# Mutating a minibinder against a bacterial TNase-like protein

The target was a bacterial TNase-like domain-containing protein: MVVAALLPLGASAATGSVTGKVIHIVDGDTFDVLDDAHVTHRIRVSCMDTPEKGQAFYRRAKDSLADLISGQMVMVEYYKDDRYRRHIGEVNGLDLCLKMIESGMAWHNRPYERELKPGRADELAAAEISAKANRAGLWADPDPLAPWLLRRQQREGKHQSRP

The starting design was a 69-residue minibinder: QPPIHLSPEEIDRLRRELEALQRQRQEARARRAQSEQYPDSGPNAAIEDELDELDSKITHALILLVMAQ

Structure prediction before any mutation:
Amino acid sequence: MVVAALLPLGASAATGSVTGKVIHIVDGDTFDVLDDAHVTHRIRVSCMDTPEKGQAFYRRAKDSLADLISGQMVMVEYYKDDRYRRHIGEVNGLDLCLKMIESGMAWHNRPYERELKPGRADELAAAEISAKANRAGLWADPDPLAPWLLRRQQREGKHQSRP
Amino acid sequence: QPPIHLSPEEIDRLRRELEALQRQRQEARARRAQSEQYPDSGPNAAIEDELDELDSKITHALILLVMAQ
């Protein structure tokens, strides 16, 4: 019996939104928003992945995200929470993924392609190809270690690291 | 959380302090960019410490401004 009938049709509708000021940049794909009820929300941007701490360009990606949104009022639409109590979503009216990927500060987060609107995945893939062709940011290295591969290597090879 | 009791004068001072901190962060980033000639030589620890401290102060100021409503 196929369980596909129990799942959404591949794209998740937004389950919530939060509006507030970006008060803290955690890393290149994660930031904190303080809303008008004075509650802090941690946001993970769904469509991109950025270098982990210890990888080349970690601080550059963090600074790039800060330049785009730090101190700004934003509205975030999110479609799920993860086990770390992060809202997984995107900023309304500001395409962070496109900007970060175009500049070579982020990878396109391909495992989430089925959750994107039609044409969105193609747009982000094209931005990544352009960044590679221009040797932008990360792509100054012809084969940079992607963060999901680093996380896989750490699981397979290893001792524990904390999240 | 309850609002923080700040006078209008204290709020204006905090905004000016935030602007000064943001300028200092941009200046430190510019100095870092000038020193990043060799990625494998590692980050300048003093500049990274300065940026971390500035980021922390900016976050604190932003929180106070939101809560001073």

The site considered here spanned a target helix and neighboring strands and loops. The helix carried basic R59, R60 and K62, acidic D63 and D67, and the small A66, with F57 and S70 in the flanking loops. The strands contributed hydrophobic I23, I25 and L34, along with K21, H24, H38 and G71.

All structures and binding outcomes below were computed predictions, with no experimental measurements behind them. Each step mutated the parent sequence, meaning the best design so far, and was judged against it.

## Step 1: M67Q

Polar glutamine replaced the binder's M67 in helix 2. The starting design had no reliable placement on the target, so the methionine's partners were unknown. The mutant was predicted to bind worse and was discarded. It could not be placed either, leaving the loss of hydrophobic surface as only a possible cause.

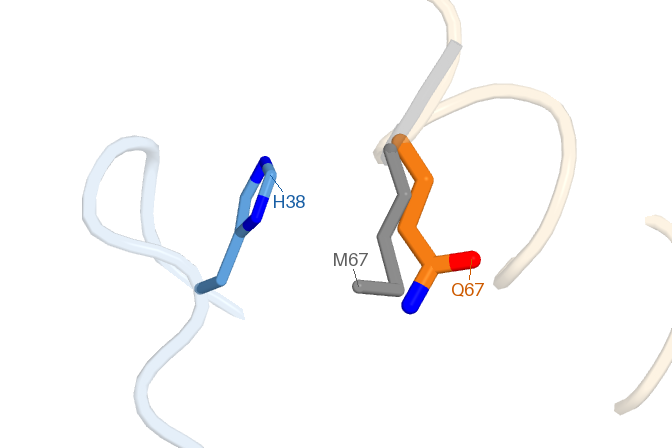
M67Q beside target H38, with the old side chain in gray, the new one in orange and the target residue in blue. Here and below, any dashes link polar atoms that lie close in one sampled model; some don't hold up in repeat predictions, and the text doesn't count them.

## Step 2: Q1E+R29M

The binder's N-terminal Q1 became glutamate, and R29 in helix 1 became methionine; neither had known contacts. The pair was predicted to diminish binding and was dropped. The binding geometry remained uncertain. Both mutations made the binder more negative, but their effects could not be separated.

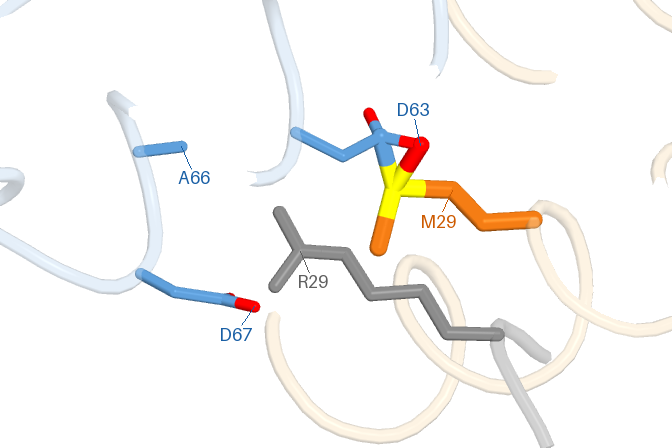
R29M with target D63, A66 and D67.

## Step 3: T59F

In binder helix 2, T59, whose partners were undefined, gave way to phenylalanine. This was predicted to be damaging, so threonine stayed. No dependable arrangement emerged, although a bulky ring may have been a poor substitute for a small side chain able to form hydrogen bonds.

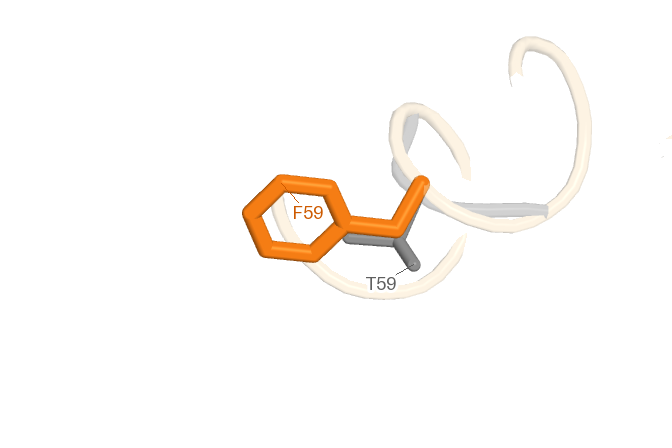
T59F, with the old binder overlaid on the new pose.

## Step 4: D55Q

Glutamine replaced the binder's D55, a helix 2 residue with no assignable contacts, removing a charge and lengthening the side chain. The mutation was predicted to destabilize the complex and was rejected. With neither version reliably positioned, the structures offered no explanation.

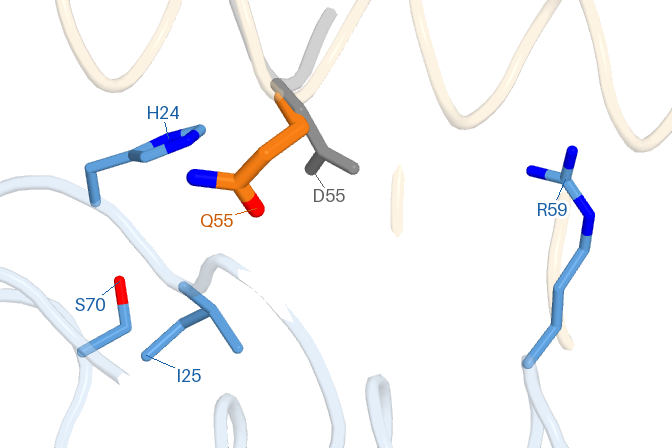
D55Q with target H24, I25, R59 and S70.

## Step 5: I63N

The binder's I63, also in helix 2 and without established partners, became asparagine. Binding was predicted to worsen, and isoleucine was retained. The mutant's contacts were unresolved, but asparagine is less hydrophobic and less favorable in a helix, and either property could have mattered.

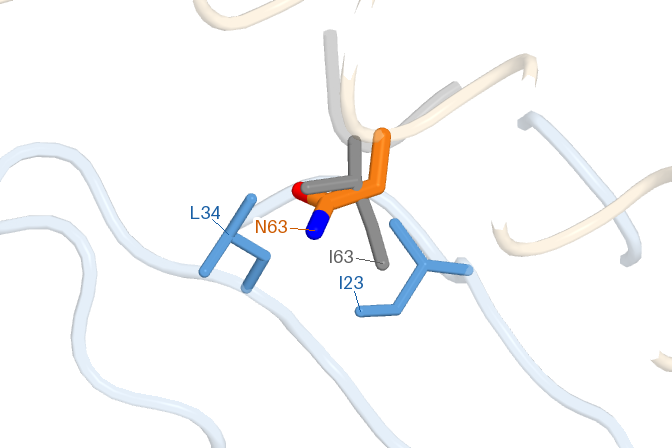
I63N beside target I23 and L34.

## Step 6: E36R

This mutation reversed the charge of E36, a binder loop residue whose contacts were unknown. The reversal was predicted to diminish binding and was not kept. Repulsion from basic target residues was conceivable, though the placement was too uncertain to show it.

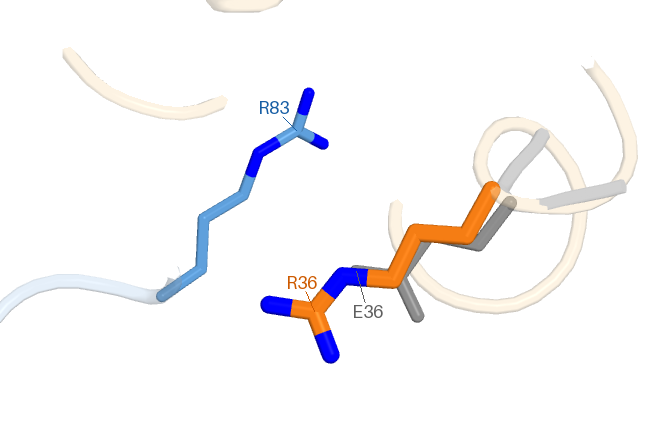
E36R and target R83, with the old binder overlaid on the new pose.

## Step 7: E36N+V66E

Asparagine replaced E36 in the binder's loop, while glutamate replaced V66 in helix 2. Neither original residue had defined partners. Together the mutations were predicted to be damaging, and the parent sequence stood. No clear interface appeared, and the cost could have come from losing the loop's charge, charging a hydrophobic position, or both.

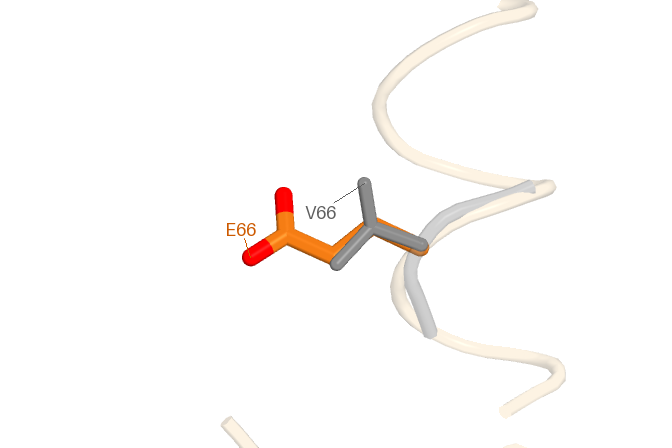
V66E, with the old binder overlaid on the new pose.

## Step 8: Q1Y+L62Q

The binder's terminal Q1 became tyrosine and L62 in helix 2 became glutamine, again with no known contacts to lose. The pair was predicted to be tolerated, but offered no clear gain and was not adopted. Placement remained unreliable, and two neutral mutations could not be distinguished from two that canceled.

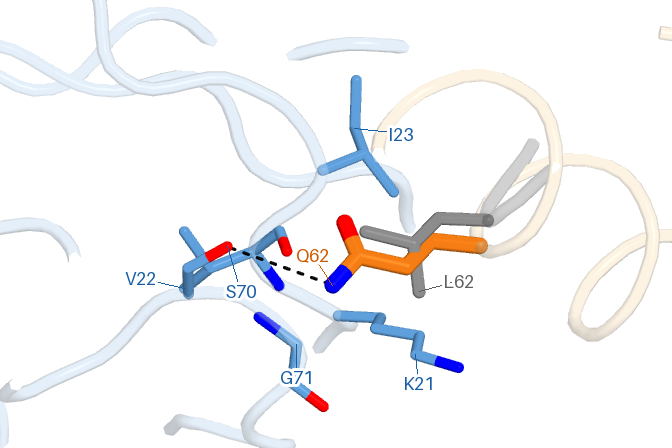
L62Q with target K21, V22, I23, S70 and G71.

## Step 9: R32W

Tryptophan replaced R32, a binder loop residue with undetermined partners. The variant was predicted to bind worse and was set aside. A flexible, charged side chain may have suited the loop better than a rigid aromatic one, but no trustworthy contacts were available to support that reading.

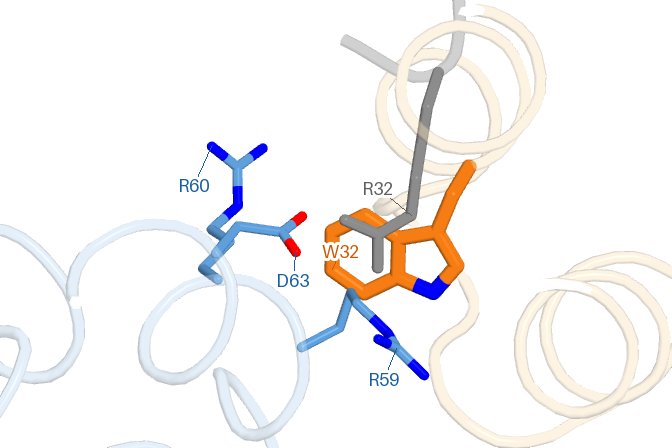
R32W with target R59, R60 and D63.

## Step 10: D55N

The binder's D55 in helix 2, still without assigned contacts, became asparagine, its similarly sized neutral counterpart. Predicted binding was essentially unchanged, and aspartate stayed. Although the geometry remained unresolved, this result and D55Q suggested that simply removing the charge brought no benefit.

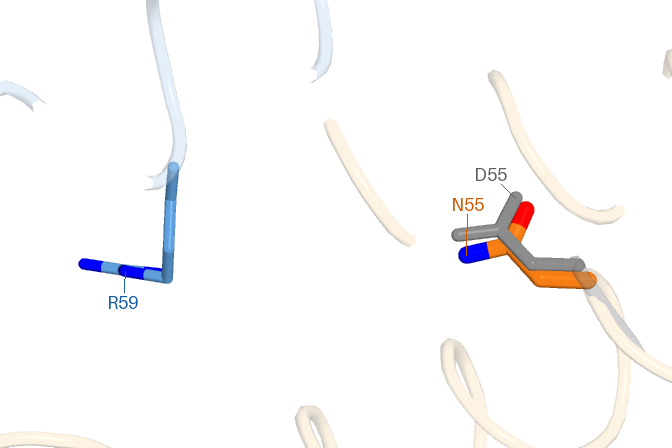
D55N beside target R59.

## Step 11: R15Q

In binder helix 1, glutamine replaced R15, whose contacts were likewise unknown. The mutation was predicted to boost binding, and the mutant became the parent sequence.

The binder could now be placed on the target, yet Q15 made no persistent contact with it. The benefit was therefore probably indirect, perhaps arising from reduced positive charge or altered interactions within the binder.

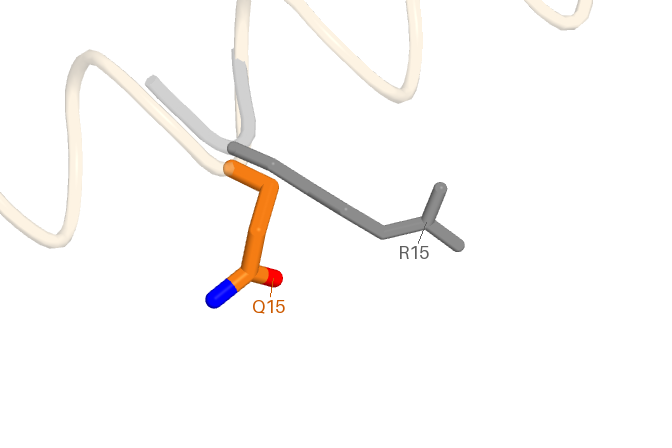
R15Q, with no target residue near enough to be drawn.

## Step 12: I63A

Alanine replaced the binder's I63, which in the new parent sequence packed from helix 2 against target I23 and L34. The truncation was predicted to destabilize the complex and was rejected.

A63 only grazed those residues. A methyl group was apparently too short to cover this hydrophobic patch. Taken with I63N, the result suggested that the position needed both bulk and nonpolar character.

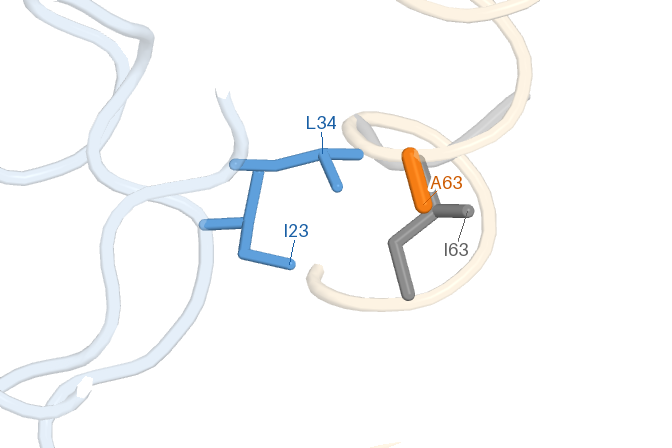
I63A beside target I23 and L34.

## Step 13: V66W

One turn farther along binder helix 2, V66 rested against target K21 and L34. It was changed to tryptophan. This mutant was predicted to bind far worse, so valine remained.

The binder no longer had a reliable position on the target. The large indole ring probably could not fit where valine had, suggesting that hydrophobicity was useful here only within a size limit.

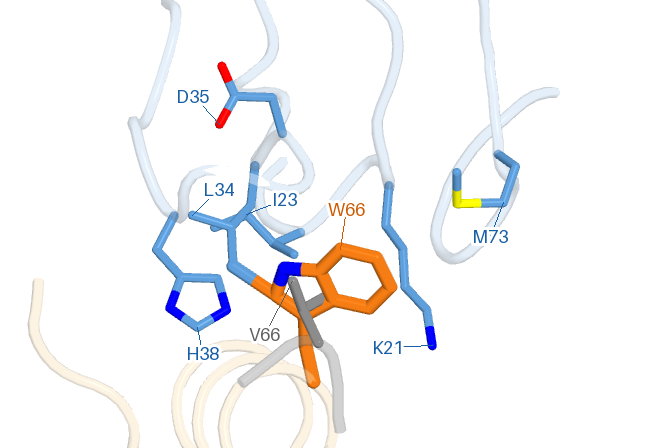
V66W with target K21, I23, L34, D35, H38 and M73.

## Step 14: E48D

The binder's E48, in helix 2, lay against target R59 and formed a salt bridge with it. Aspartate preserved the charge while shortening the side chain by one methylene group. The mutation was predicted to stabilize the complex greatly and was carried forward.

D48 still packed against target R59, though without the salt bridge, and binder R32 lost its bridge to target D63. Meanwhile, binder E36 gained packing against target F57 and a hydrogen bond to its backbone, and binder P39 settled against target G54. The shorter acid may have let the loop seat more closely, so that the benefit arose away from the mutated residue.

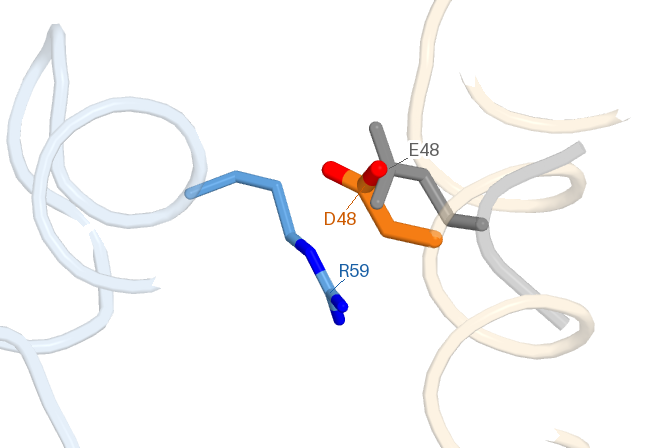
E48D beside target R59.

## Step 15: E36S+P39L

In the binder's loop, E36 became serine and P39 became leucine. E36 had packed against target F57 and R60, hydrogen bonding to the F57 backbone and forming a salt bridge with R60; P39 had touched target G54. The pair was predicted to diminish binding and was discarded.

Neither new residue kept a steady hold on the target. Binder Y38 now met target F57 and binder D48 formed a salt bridge with target R59, but binder R32 approached that same positive charge. Serine's short reach or the loss of proline's rigidity could each have unsettled the loop.

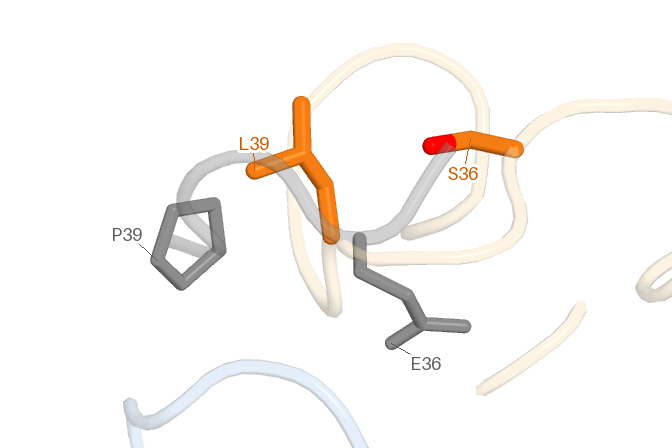
E36S+P39L, with the old binder overlaid on the new pose.

## Step 16: P39E

The binder's loop residue P39, which rested on target G54, was changed alone to glutamate. The substitution was predicted to be damaging, and proline was kept.

E39 found no lasting partner, and binder E36 lost its packing and hydrogen bond with target F57. A new salt bridge between binder D48 and target R59 apparently did not compensate. Glutamate may have shifted the loop, perhaps by repelling nearby E36.

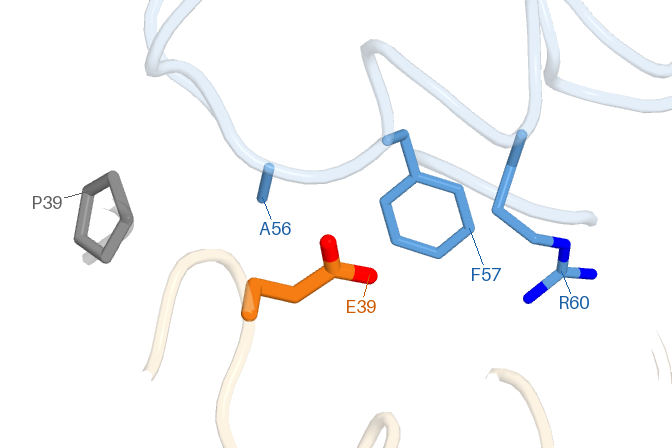
P39E with target A56, F57 and R60, the old binder overlaid on the new pose.

## Step 17: L54I+D55Y

Two neighbors in binder helix 2 changed together. L54, which had no consistent target contact, became isoleucine, and D55, which formed a salt bridge with target R59, became tyrosine. The combination was predicted to be advantageous, and both mutations entered the parent sequence.

I54 also lacked a steady partner, whereas Y55 packed against target I25, K62 and A66 and hydrogen bonded to D63. In binder helix 1, Q22 gained a hydrogen bond to target S70 and R25 a salt bridge to target D67. These contacts pointed toward tyrosine, although this step alone could not apportion the credit.

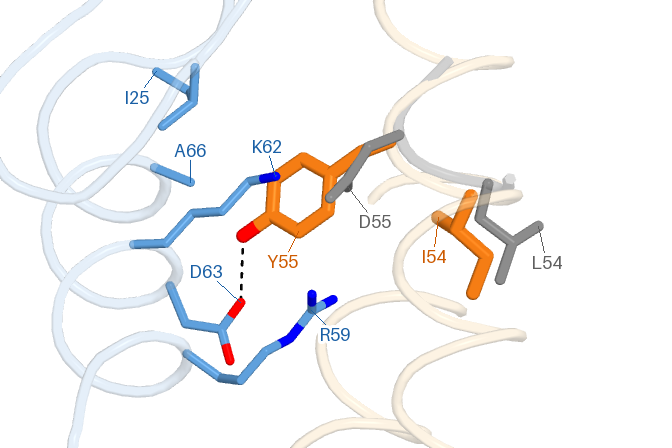
L54I+D55Y with target I25, R59, K62, D63 and A66.

## Step 18: Y55D

The binder's Y55, in contact with target I25, K62, D63 and A66, was returned to aspartate while I54 stayed in helix 2. The reversion was predicted to diminish binding sharply and was rejected.

D55 recovered its salt bridge to target R59, but the ring's contacts vanished, as did the links from binder Q22 to target S70 and from binder R25 and Q26 to target D67. This isolated the contribution of tyrosine. It probably supplied broad packing together with a hydrogen bond, a combination that aspartate, asparagine and glutamine could not match, and thereby helped seat helix 1.

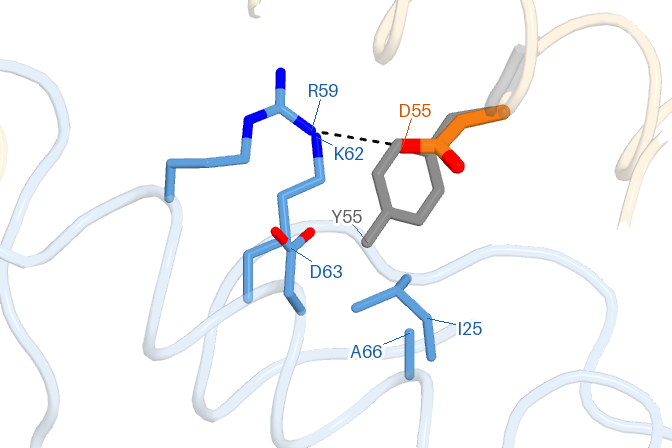
Y55D with target I25, R59, K62, D63 and A66.

## Step 19: P39S

Serine replaced the binder's loop residue P39, which in this parent sequence no longer touched the target consistently. The mutation was predicted to be tolerated, with no clear gain, so proline stayed.

S39 made no steady contact either. Proline thus seemed dispensable in this setting. The contrast with P39E could have reflected serine's small, neutral side chain or the changed parent sequence.

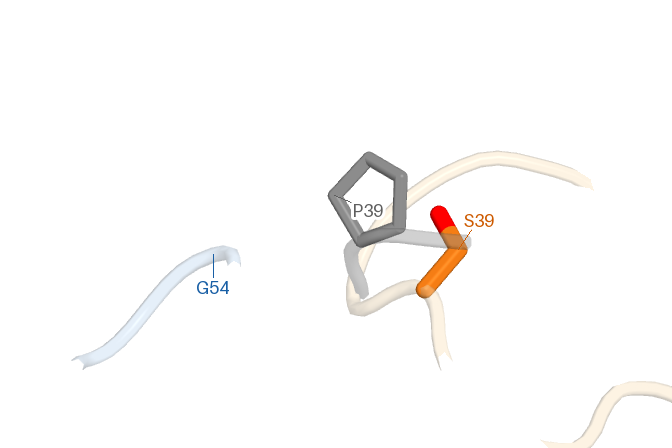
P39S with target G54.

## The resulting design: R15Q+E48D+L54I+D55Y

The best design overall came from step 17: QPPIHLSPEEIDRLQRELEALQRQRQEARARRAQSEQYPDSGPNAAIDDELDEIYSKITHALILLVMAQ

It was predicted to bind far better than the starting design, and its interface was modeled with confidence.

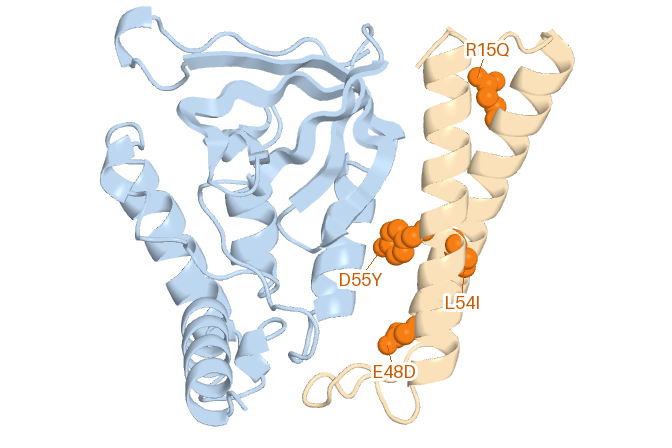
The whole final complex, with the target in pale blue, the binder in pale orange and the side chains that differ from the start as orange spheres.

## What this target wants from a binder

The predictions favored tyrosine at binder position 55, where it could pack against target I25, K62 and A66 while hydrogen bonding to D63. Along the target's strands, they favored moderately sized hydrophobic side chains: binder I63 against target I23 and L34, and binder V66 against target K21 and L34. The binder's small, polar T59 hydrogen bonded to target H24 and the I23 backbone. Binder L62 and M67 extended the packing to target G71 and H38, respectively, although L62Q was tolerated in an early paired mutation.

Around the target's helix, the models favored complementary polar groups. In the final complex, binder D48 and D52 both formed salt bridges with target R59, and the shorter acid was preferred at position 48. Binder R25 and R29 paired with target D67, supported by hydrogen bonds from binder Q26 to D67 and Q22 to target S70. Binder E36 held the backbone of target F57. Away from the interface, glutamine was preferred to arginine at binder position 15.

The predictions argued against large aromatics at binder positions 32, 59 and 66, a small or polar residue at 63, glutamine at 67, arginine at 36 and glutamate at 39. They also argued against preserving a salt bridge for its own sake: at position 55, the modeled complex fared far better with tyrosine's packing and hydrogen bond.